Client: A cysteine sits in the binding cleft of this peptidoglycan recognition protein family protein from Flavobacteriaceae, with two histidines close by. Enzymes of this family typically use such a trio to hold a zinc ion. Here are the target and a 74-residue minibinder that serves as the starting design.

Target sequence: MKIRAKNIKYIVIHCTAGHKSAEKVQSYFLRPKYEGGRGWNTGGYHIIIEKDGSIKQMYPFEQITNGVRGFNSECIHISYVGGVDEKNVNIAKDTRTISQNKAIQKSIIDAITWLKQNGKDITEDLMILGHRDFSADQNRNNIIEPYERIKECPSFDAKADFNGVYGATGSIQTLPSNR
Starting binder: DLIEKLKSFLKKLRVHEEGIPEDIEKEYEERRKEAIEYLKDKNGSKKDYEEVKLLLKMMNYIYKNLDGNDDDDQ

Predicted structure:
Amino acid sequence: MKIRAKNIKYIVIHCTAGHKSAEKVQSYFLRPKYEGGRGWNTGGYHIIIEKDGSIKQMYPFEQITNGVRGFNSECIHISYVGGVDEKNVNIAKDTRTISQNKAIQKSIIDAITWLKQNGKDITEDLMILGHRDFSADQNRNNIIEPYERIKECPSFDAKADFNGVYGATGSIQTLPSNR
Amino acid sequence: DLIEKLKSFLKKLRVHEEGIPEDIEKEYEERRKEAIEYLKDKNGSKKDYEEVKLLLKMMNYIYKNLDGNDDDDQ
């Protein structure tokens, strides 16, 4: 557990890009492909936050989950149900309820608490990012501009809201795709 | 026009997180084919040619990176 905690560089905020419950999102990850699922052995997120703000811990933080291709061994993944329009899932929308946003904050604190308890110095190289922040930073200004995004997820600017808080100094660190 | 269709489709494609609906996957293939045919034809301006080329690159990159799984299919 200490080895994984020391390897974590990113707490990543996601949305599920849908309106289904945490249980249904998890089932989709694990369901075989021939039954319309992803066929994964492990879901995408450590935590899924329901629309009512209920926090569902799907996996312990010591387990690797599949939230961002190429980076998963360095990530803790926190997702909220939503992030798209209720009538049109092709439209990104910041659907966070007040309860969900409080639950996101609590989940970040829980992740940071686990990291500290397991020997991670969160002031060295920990960032709190949105999935969108793993896009190519084409002009190398350490900011993912709207035209640079490969993802709208989490449908708000989580880096602007959360990075560099809770004792982390992530604002001085290089975004993942620039390493 | 094709540039606006590609931009509009990219906005939709970027929204999906865990996978895409079948109709979006079909639209991806349609937009990809249209862009490729445009680039072969060379009837457009250099500015439009370069923009379609960039949009096709972006669309292909986004499509490849739609999900988070490093262990494809197990």

How does the binder meet that cleft?

Consultant: The cysteine is C153 and the histidines are H14 and H131. The binder's E17, in the loop after helix 1, hydrogen-bonds to both histidines and to Y45, rests on C153 and forms a salt bridge with K151. Helix 1 lies along N90 to A92 and I150 to E152, helix 3 leans on I150, and a second loop, roughly binder residues 66 to 70, meets W40 and R69. Every structure and every shift in binding described here is a computed prediction; none has been measured.

Client: The first candidate pairs G68M with D70K in that second loop. What do the old residues do?

Consultant: G68 makes a backbone hydrogen bond to the target's N72. D70 lies against R69 and hydrogen-bonds to N72 and to the backbone of G70. The candidate is predicted to bind more weakly, so the starting design remains the current lead. The model gives no reliable placement for M68 or K70. A likely factor is that K70 puts a positive charge near R69, but the two changes can't be separated.

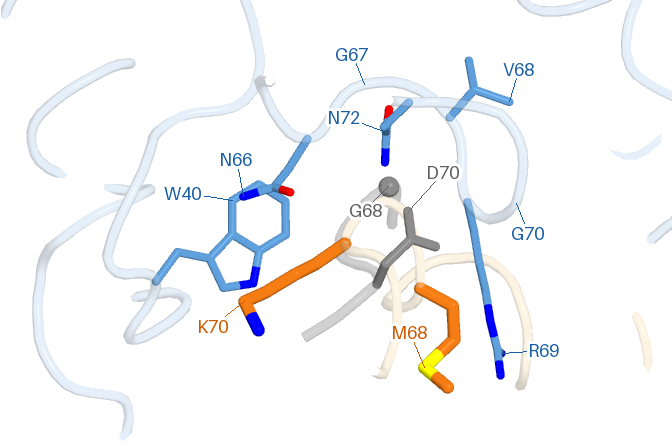
G68M and D70K near target residues W40, N66, R69 and N72, with old side chains gray, new ones orange and the target's blue. Here and below, any dashes link polar atoms that lie close in one sampled model; the text goes by what most predictions agree on, which may be fewer bonds.

Client: Next, V15L on helix 1 comes with D72E near the binder's C-terminal end. V15 nestles against N90, I91 and A92, while D72 has no steady contact.

Consultant: This pair is predicted to bind more weakly than the current lead, which stays in place. Neither new residue can be placed with confidence. Leucine is bulkier than valine and may fit less well against that patch, though D72E could share the blame.

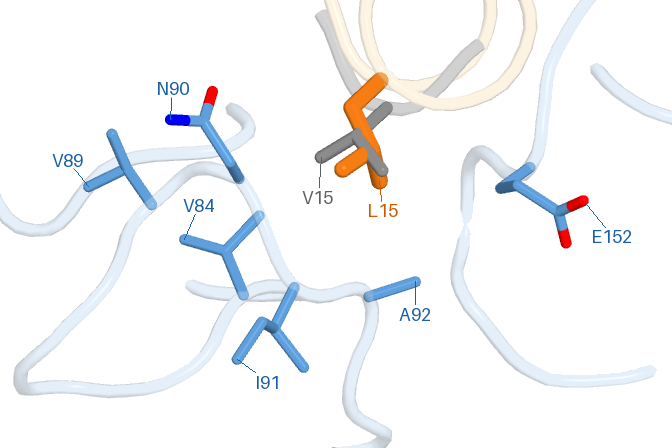
V15L beside target residues V89, N90, I91 and A92.

Client: What about N69K alone? N69 packs against W40 and N66, and its backbone hydrogen-bonds to the target's R69.

Consultant: It is predicted to bind about as tightly as the current lead, and it isn't carried forward. K69 keeps all of those contacts. Nearby, D71 gains a salt bridge with R69 and K64 a backbone hydrogen bond to it, while D70 no longer packs there. The gains and the loss may roughly cancel.

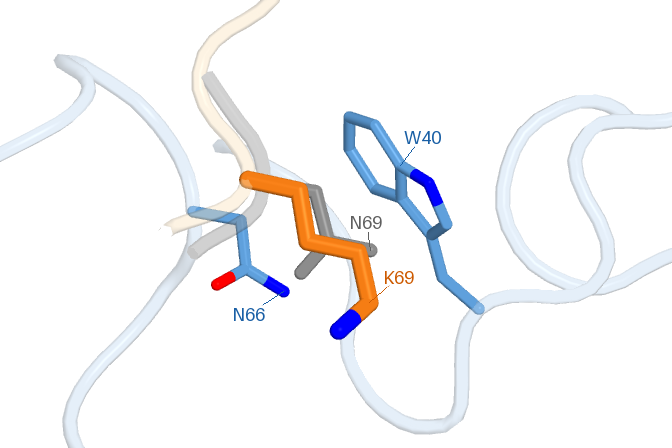
N69K beside target residues W40 and N66.

Client: K12E reverses a charge near the start of helix 1, where K12 rests on N90.

Consultant: The candidate is predicted to bind more weakly, and the lead is unchanged. E12 has no dependable position in the model. The swap from positive to negative is the obvious suspect, although N90 is neutral and the contacts don't show what the lysine's charge is answering.

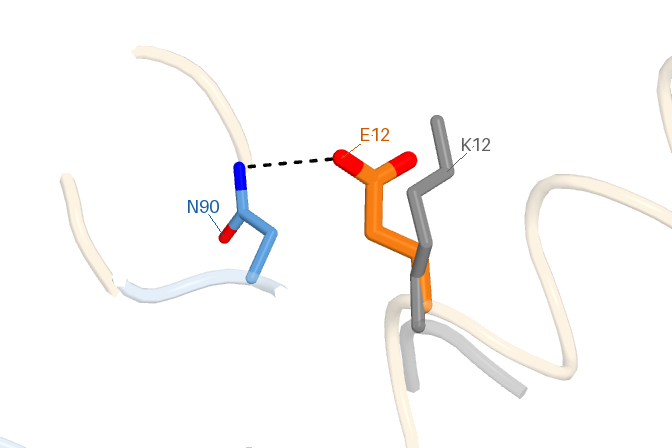
K12E beside target residue N90.

Client: Then H16T, at the start of the E17 loop. H16 hydrogen-bonds to N90 through its side chain and to K151 through its backbone.

Consultant: With threonine there, the design is predicted to bind more weakly, so H16 stays. The new residue's contacts can't be read reliably. Threonine is shorter and has no ring, so it probably can't replace the histidine's reach to N90.

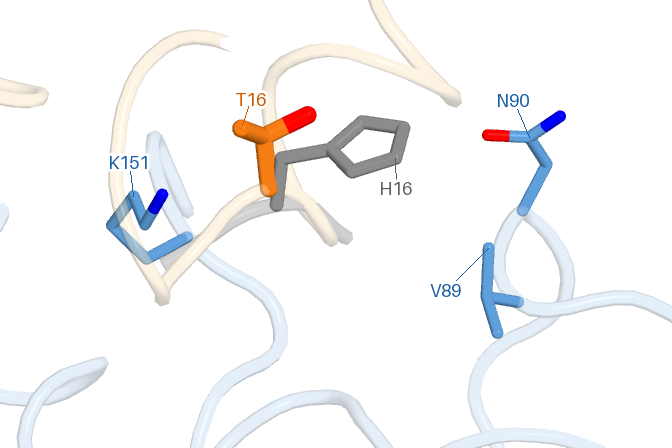
H16T beside target residues V89, N90 and K151.

Client: M58K sits on helix 3, at a position with no steady target contact. Does a charge matter there?

Consultant: This candidate is predicted to bind more tightly, and it becomes the current lead. K58 itself makes no steady contact in this model. Elsewhere, R14 gains a salt bridge with E152, while E17 loses its hydrogen bonds to H14 and Y45. That mixed picture doesn't really explain the gain.

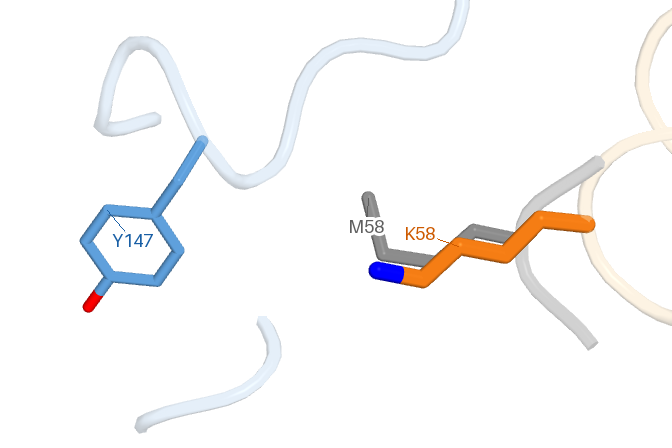
M58K near target residue Y147.

Client: On that lead, D72E is tried by itself. The aspartate still touches nothing steadily.

Consultant: The prediction is essentially level with the current lead, and D72 is kept. E72 makes no steady contact either, and the negative charge is unchanged, so little difference is expected. This also makes V15L the likelier cause of the earlier pair's weakness, though that pair was judged on a different lead.

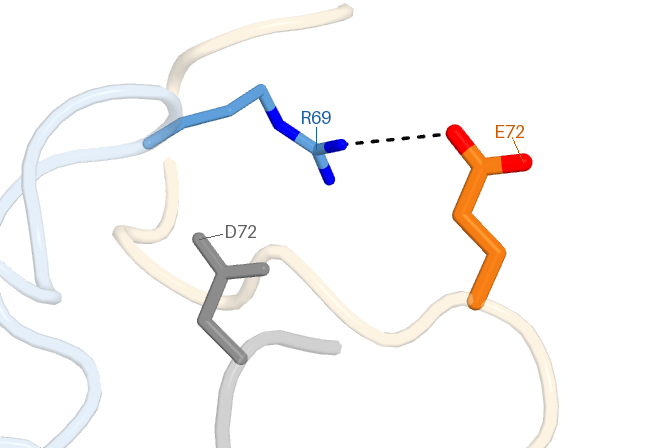
D72E near target residue R69.

Client: The next candidate puts in two aromatic rings, V15F and D70F. V15 still covers N90, I91 and A92, and D70 still holds R69, G70 and N72.

Consultant: The double change is predicted to bind much more weakly, so neither is adopted. The model is unsure where both rings go. Phenylalanine is much larger than valine, and at position 70 it gives up a negative charge beside R69. Either could do the harm.

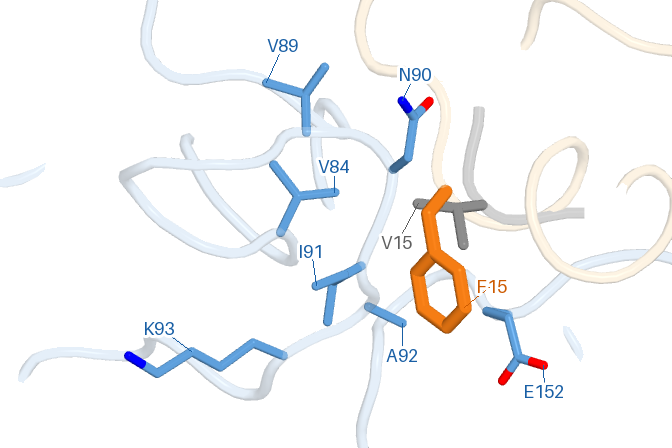
V15F near target residues V89, N90, I91 and A92.

Client: E18D and D70E are milder, since both keep their charge. E18 packs on F29, and its backbone hydrogen-bonds to Y28 and R38. D70 is as before.

Consultant: Together they are predicted to bind about as tightly as the current lead, which stays. D18 keeps F29 and hydrogen-bonds to Y45, but the backbone bonds to Y28 and R38 are gone. E70 holds R69, G70 and N72 much as the aspartate does. E17 regains H14, while D67 loses a hydrogen bond to W40. Preserving the charge at both positions may be why so little shifts.

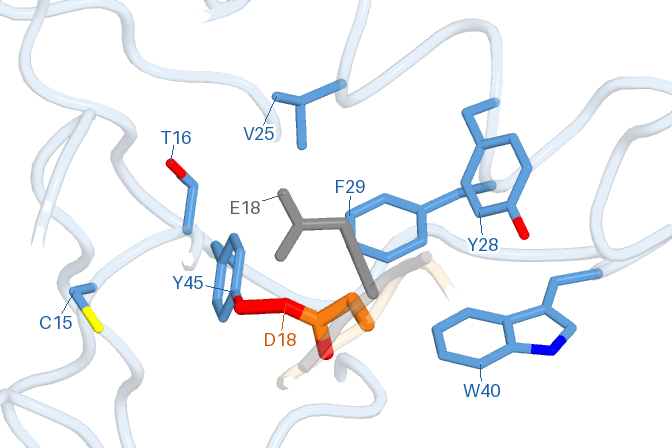
E18D near target residues Y28, F29, W40 and Y45.

Client: H16T returns, now on the lead carrying K58. Here H16 also packs on V89, besides its bonds to N90 and K151.

Consultant: It is again predicted to bind more weakly, and the histidine is retained. This time the pose is readable: T16 keeps the backbone bond to K151 but loses both V89 and N90. N69 gains a hydrogen bond to N66, which evidently doesn't make up for it. The smaller side chain probably falls short.

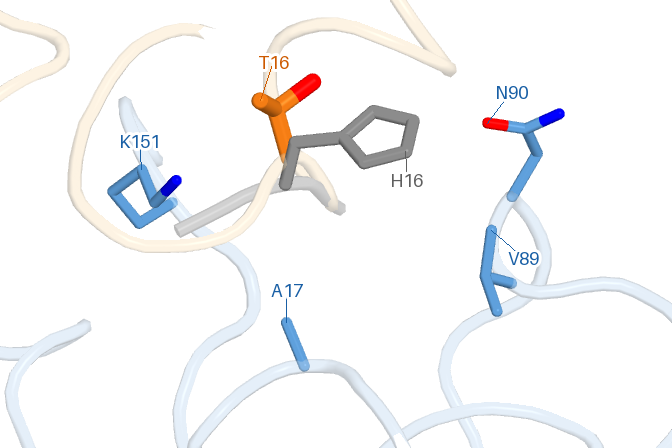
H16T beside target residues A17, V89, N90 and K151.

Client: E18G strips away the side chain that packs on F29. The backbone bonds to Y28 and R38 are also at stake.

Consultant: The glycine version is predicted to bind more tightly and becomes the current lead, alongside K58. G18 has only light contact with its surroundings, and H16 slips off V89. Yet E17 regains its hydrogen bonds to H14 and Y45 and now packs on Y45. Glycine is small and flexible, which may let the loop settle with E17 better seated.

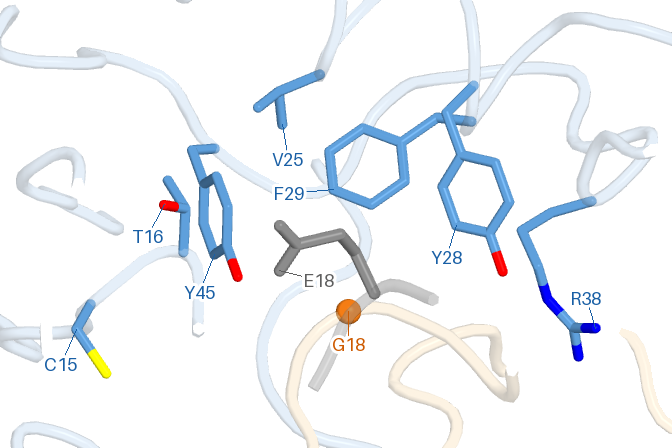
E18G near target residues Y28, F29, R38 and Y45.

Client: Now E17K, in the cleft itself. E17 bonds to H14, Y45 and H131, packs on T16, Y45 and C153, and pairs with K151.

Consultant: That candidate is predicted to bind much more weakly, and E17 remains. No trustworthy position emerges for K17. A positive side chain in place of a negative one would face K151 with like charge, which probably accounts for much of the loss.

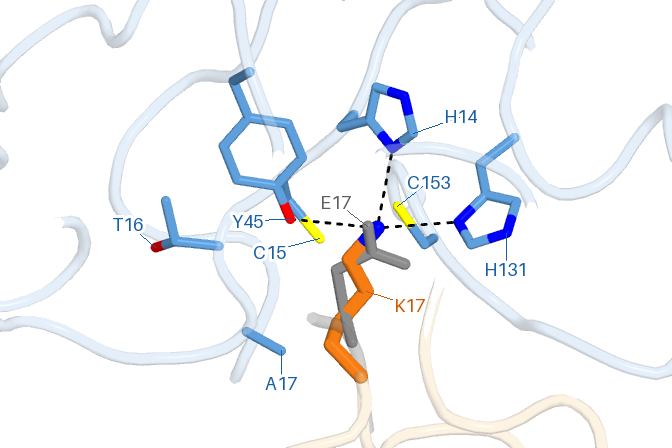
E17K near target residues H14, Y45, H131 and C153.

Client: K12Q and V15I arrive together on helix 1. K12 rests on N90, and V15 on N90, I91 and A92.

Consultant: They are predicted to bind much more weakly, so the lead stands. Q12 only grazes N90, and I15 keeps N90 and I91 but not A92. H16 loses its hydrogen bond to N90 and E17 its packing on Y45. New bonds from L13 to K151 and from R14 to the backbone of R149 don't offset this. The lost lysine charge and the bulkier isoleucine are both plausible causes.

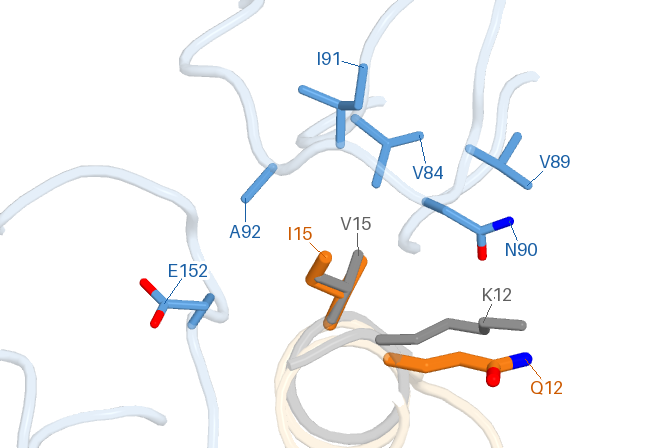
K12Q and V15I near target residues V89, N90, I91 and A92.

Client: K12A tests position 12 alone, with the same N90 contact to lose.

Consultant: It is predicted to bind much more weakly, and K12 is kept. Curiously, A12 still touches N90. R14 trades its salt bridge with E152 for a hydrogen bond to the backbone of R149, and I20 gains a backbone bond to R38. Since the N90 contact survives, the lysine's charge or length probably matters more than that touch.

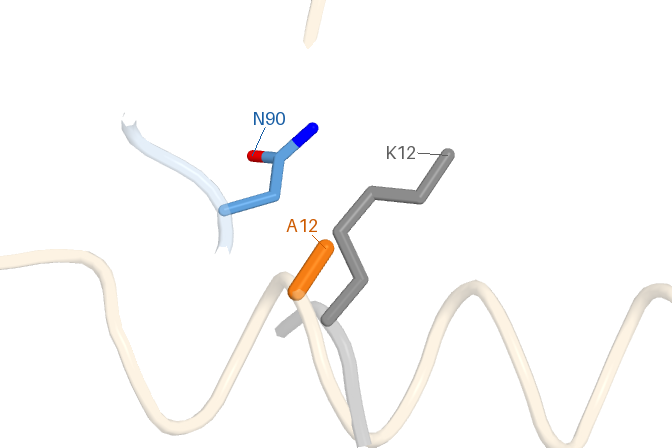
K12A beside target residue N90.

Client: E17I puts a greasy side chain where the glutamate bonds to H14, Y45 and H131 and pairs with K151.

Consultant: The outcome is a prediction of much weaker binding, and the glutamate stays. The model can't settle I17. Isoleucine can neither hydrogen-bond through its side chain nor pair with a lysine, so it suits this polar cleft poorly.

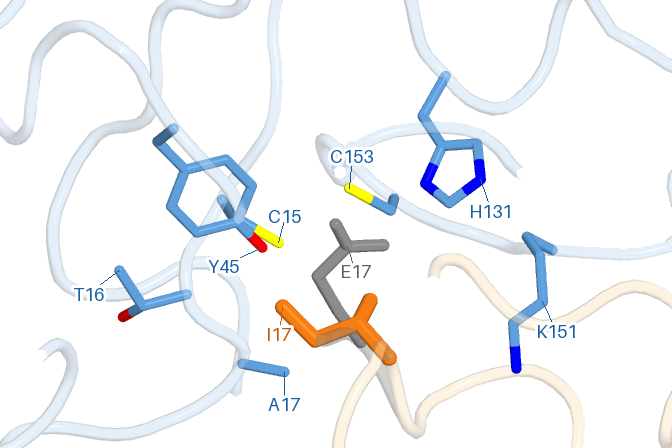
E17I near target residues H14, Y45, H131 and K151.

Client: R14Y is on helix 1. R14 packs on I150, shares backbone hydrogen bonds with E152 and forms a salt bridge with it.

Consultant: With tyrosine, the design is predicted to bind much more weakly, so R14 is retained. Y14 keeps I150 and the backbone pairing but has no charge to offer E152. E17 also loses its packing on Y45, and N65 its packing on I150. The missing salt bridge is the likeliest reason.

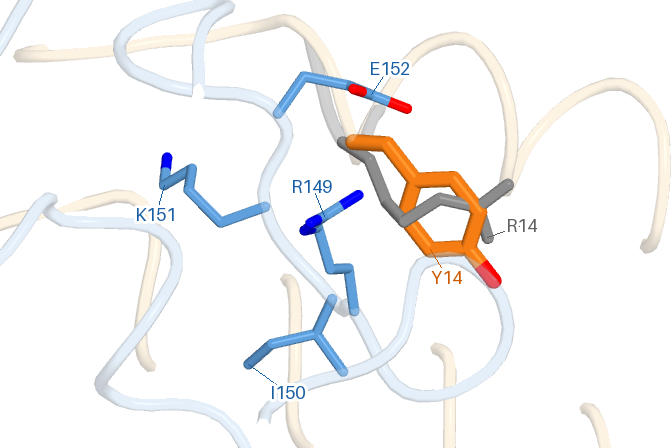
R14Y beside target residues R149, I150, K151 and E152.

Client: N69K comes back, now with L66S. L66 has only light contact with K151, and N69 packs on W40 and N66.

Consultant: The pair is predicted to bind more tightly, and both changes join the current lead. S66 makes a backbone hydrogen bond to K151. K69 keeps W40 and N66 and adds a backbone bond to R69. D71 pairs with R69 and H16 packs on V89, while D70 leaves R69. N69K alone made little difference on the starting design, so L66S, or the combination, may matter more. Polar serine may simply suit this loop better than leucine.

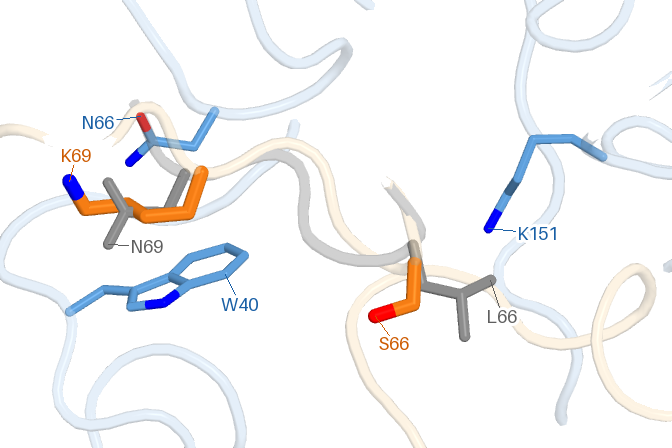
L66S and N69K near target residues W40, N66 and K151.

Client: E17Q keeps nearly the same shape as the glutamate, which still holds H14, Y45, H131, C153 and K151.

Consultant: It is predicted to bind more weakly, and E17 stays in the current lead. Q17 keeps the hydrogen bonds to H14, Y45 and H131 and the packing on T16 and C153. What goes is the salt bridge with K151 and the packing on Y45. Losing the negative charge is the probable cost.

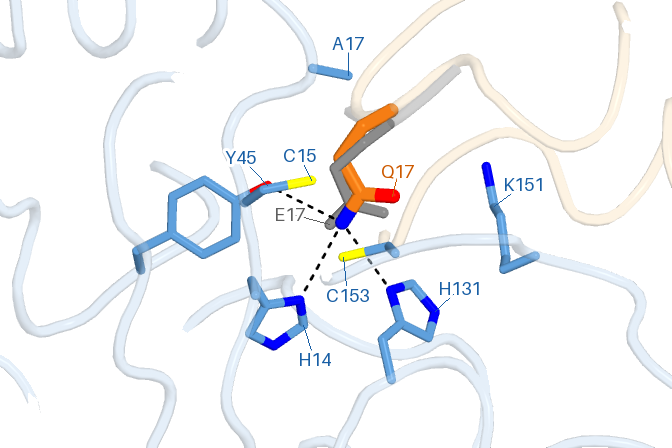
E17Q near target residues H14, Y45, H131 and K151.

Client: Which design comes out best overall?

Consultant: The one carrying M58K, E18G, L66S and N69K. It is predicted to bind much more tightly than the starting design, and its modelled interface is confident. In this model K58 does reach the target, hydrogen-bonding to the backbone of Y147.

Best design: DLIEKLKSFLKKLRVHEGGIPEDIEKEYEERRKEAIEYLKDKNGSKKDYEEVKLLLKKMNYIYKNSDGKDDDDQ

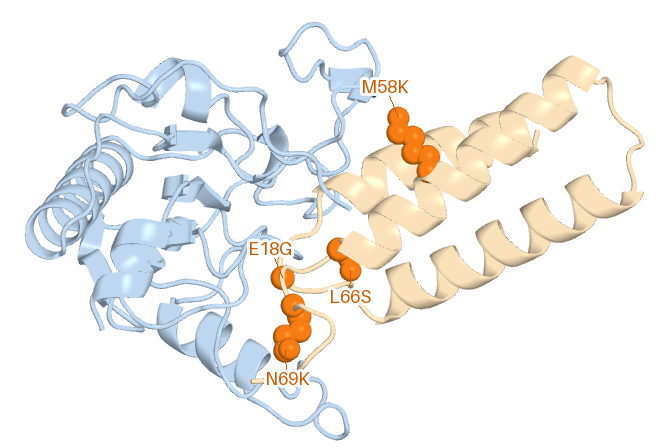
The whole complex, target pale blue and binder pale orange, with the side chains changed from the start as orange spheres.

Client: So what does this target want from a binder?

Consultant: The predictions favor, above all, a glutamate at position 17, reaching H14, Y45 and H131 while pairing with K151. Lysine, isoleucine and glutamine all do worse there, so both hydrogen bonding and negative charge seem to count.

Around it, helix 1 does best with a positive residue at 14 to meet E152, and with lysine at 12, though the contacts don't say why 12 matters so much. Position 15 seems to want a compact greasy side chain: leucine, isoleucine and phenylalanine all appear in weaker candidates, but always beside another change. Histidine at 16 outdoes threonine twice, probably through its reach to N90.

Next to the cleft, glycine at 18 is preferred to glutamate. In the second loop, a negative residue at 70 looks suited to R69 and N72: glutamate is tolerated alongside E18D, while lysine and phenylalanine appear only in weaker pairs. Serine at 66 with lysine at 69 is favored as a pair. Lysine at 58 helps on its own, for reasons the contacts only partly show, and 72 is indifferent to aspartate or glutamate.

What to avoid, on these predictions, is a positive or greasy side chain facing the H14 and H131 cleft, the loss of positive charge at 12 or 14, and extra bulk against N90 to A92.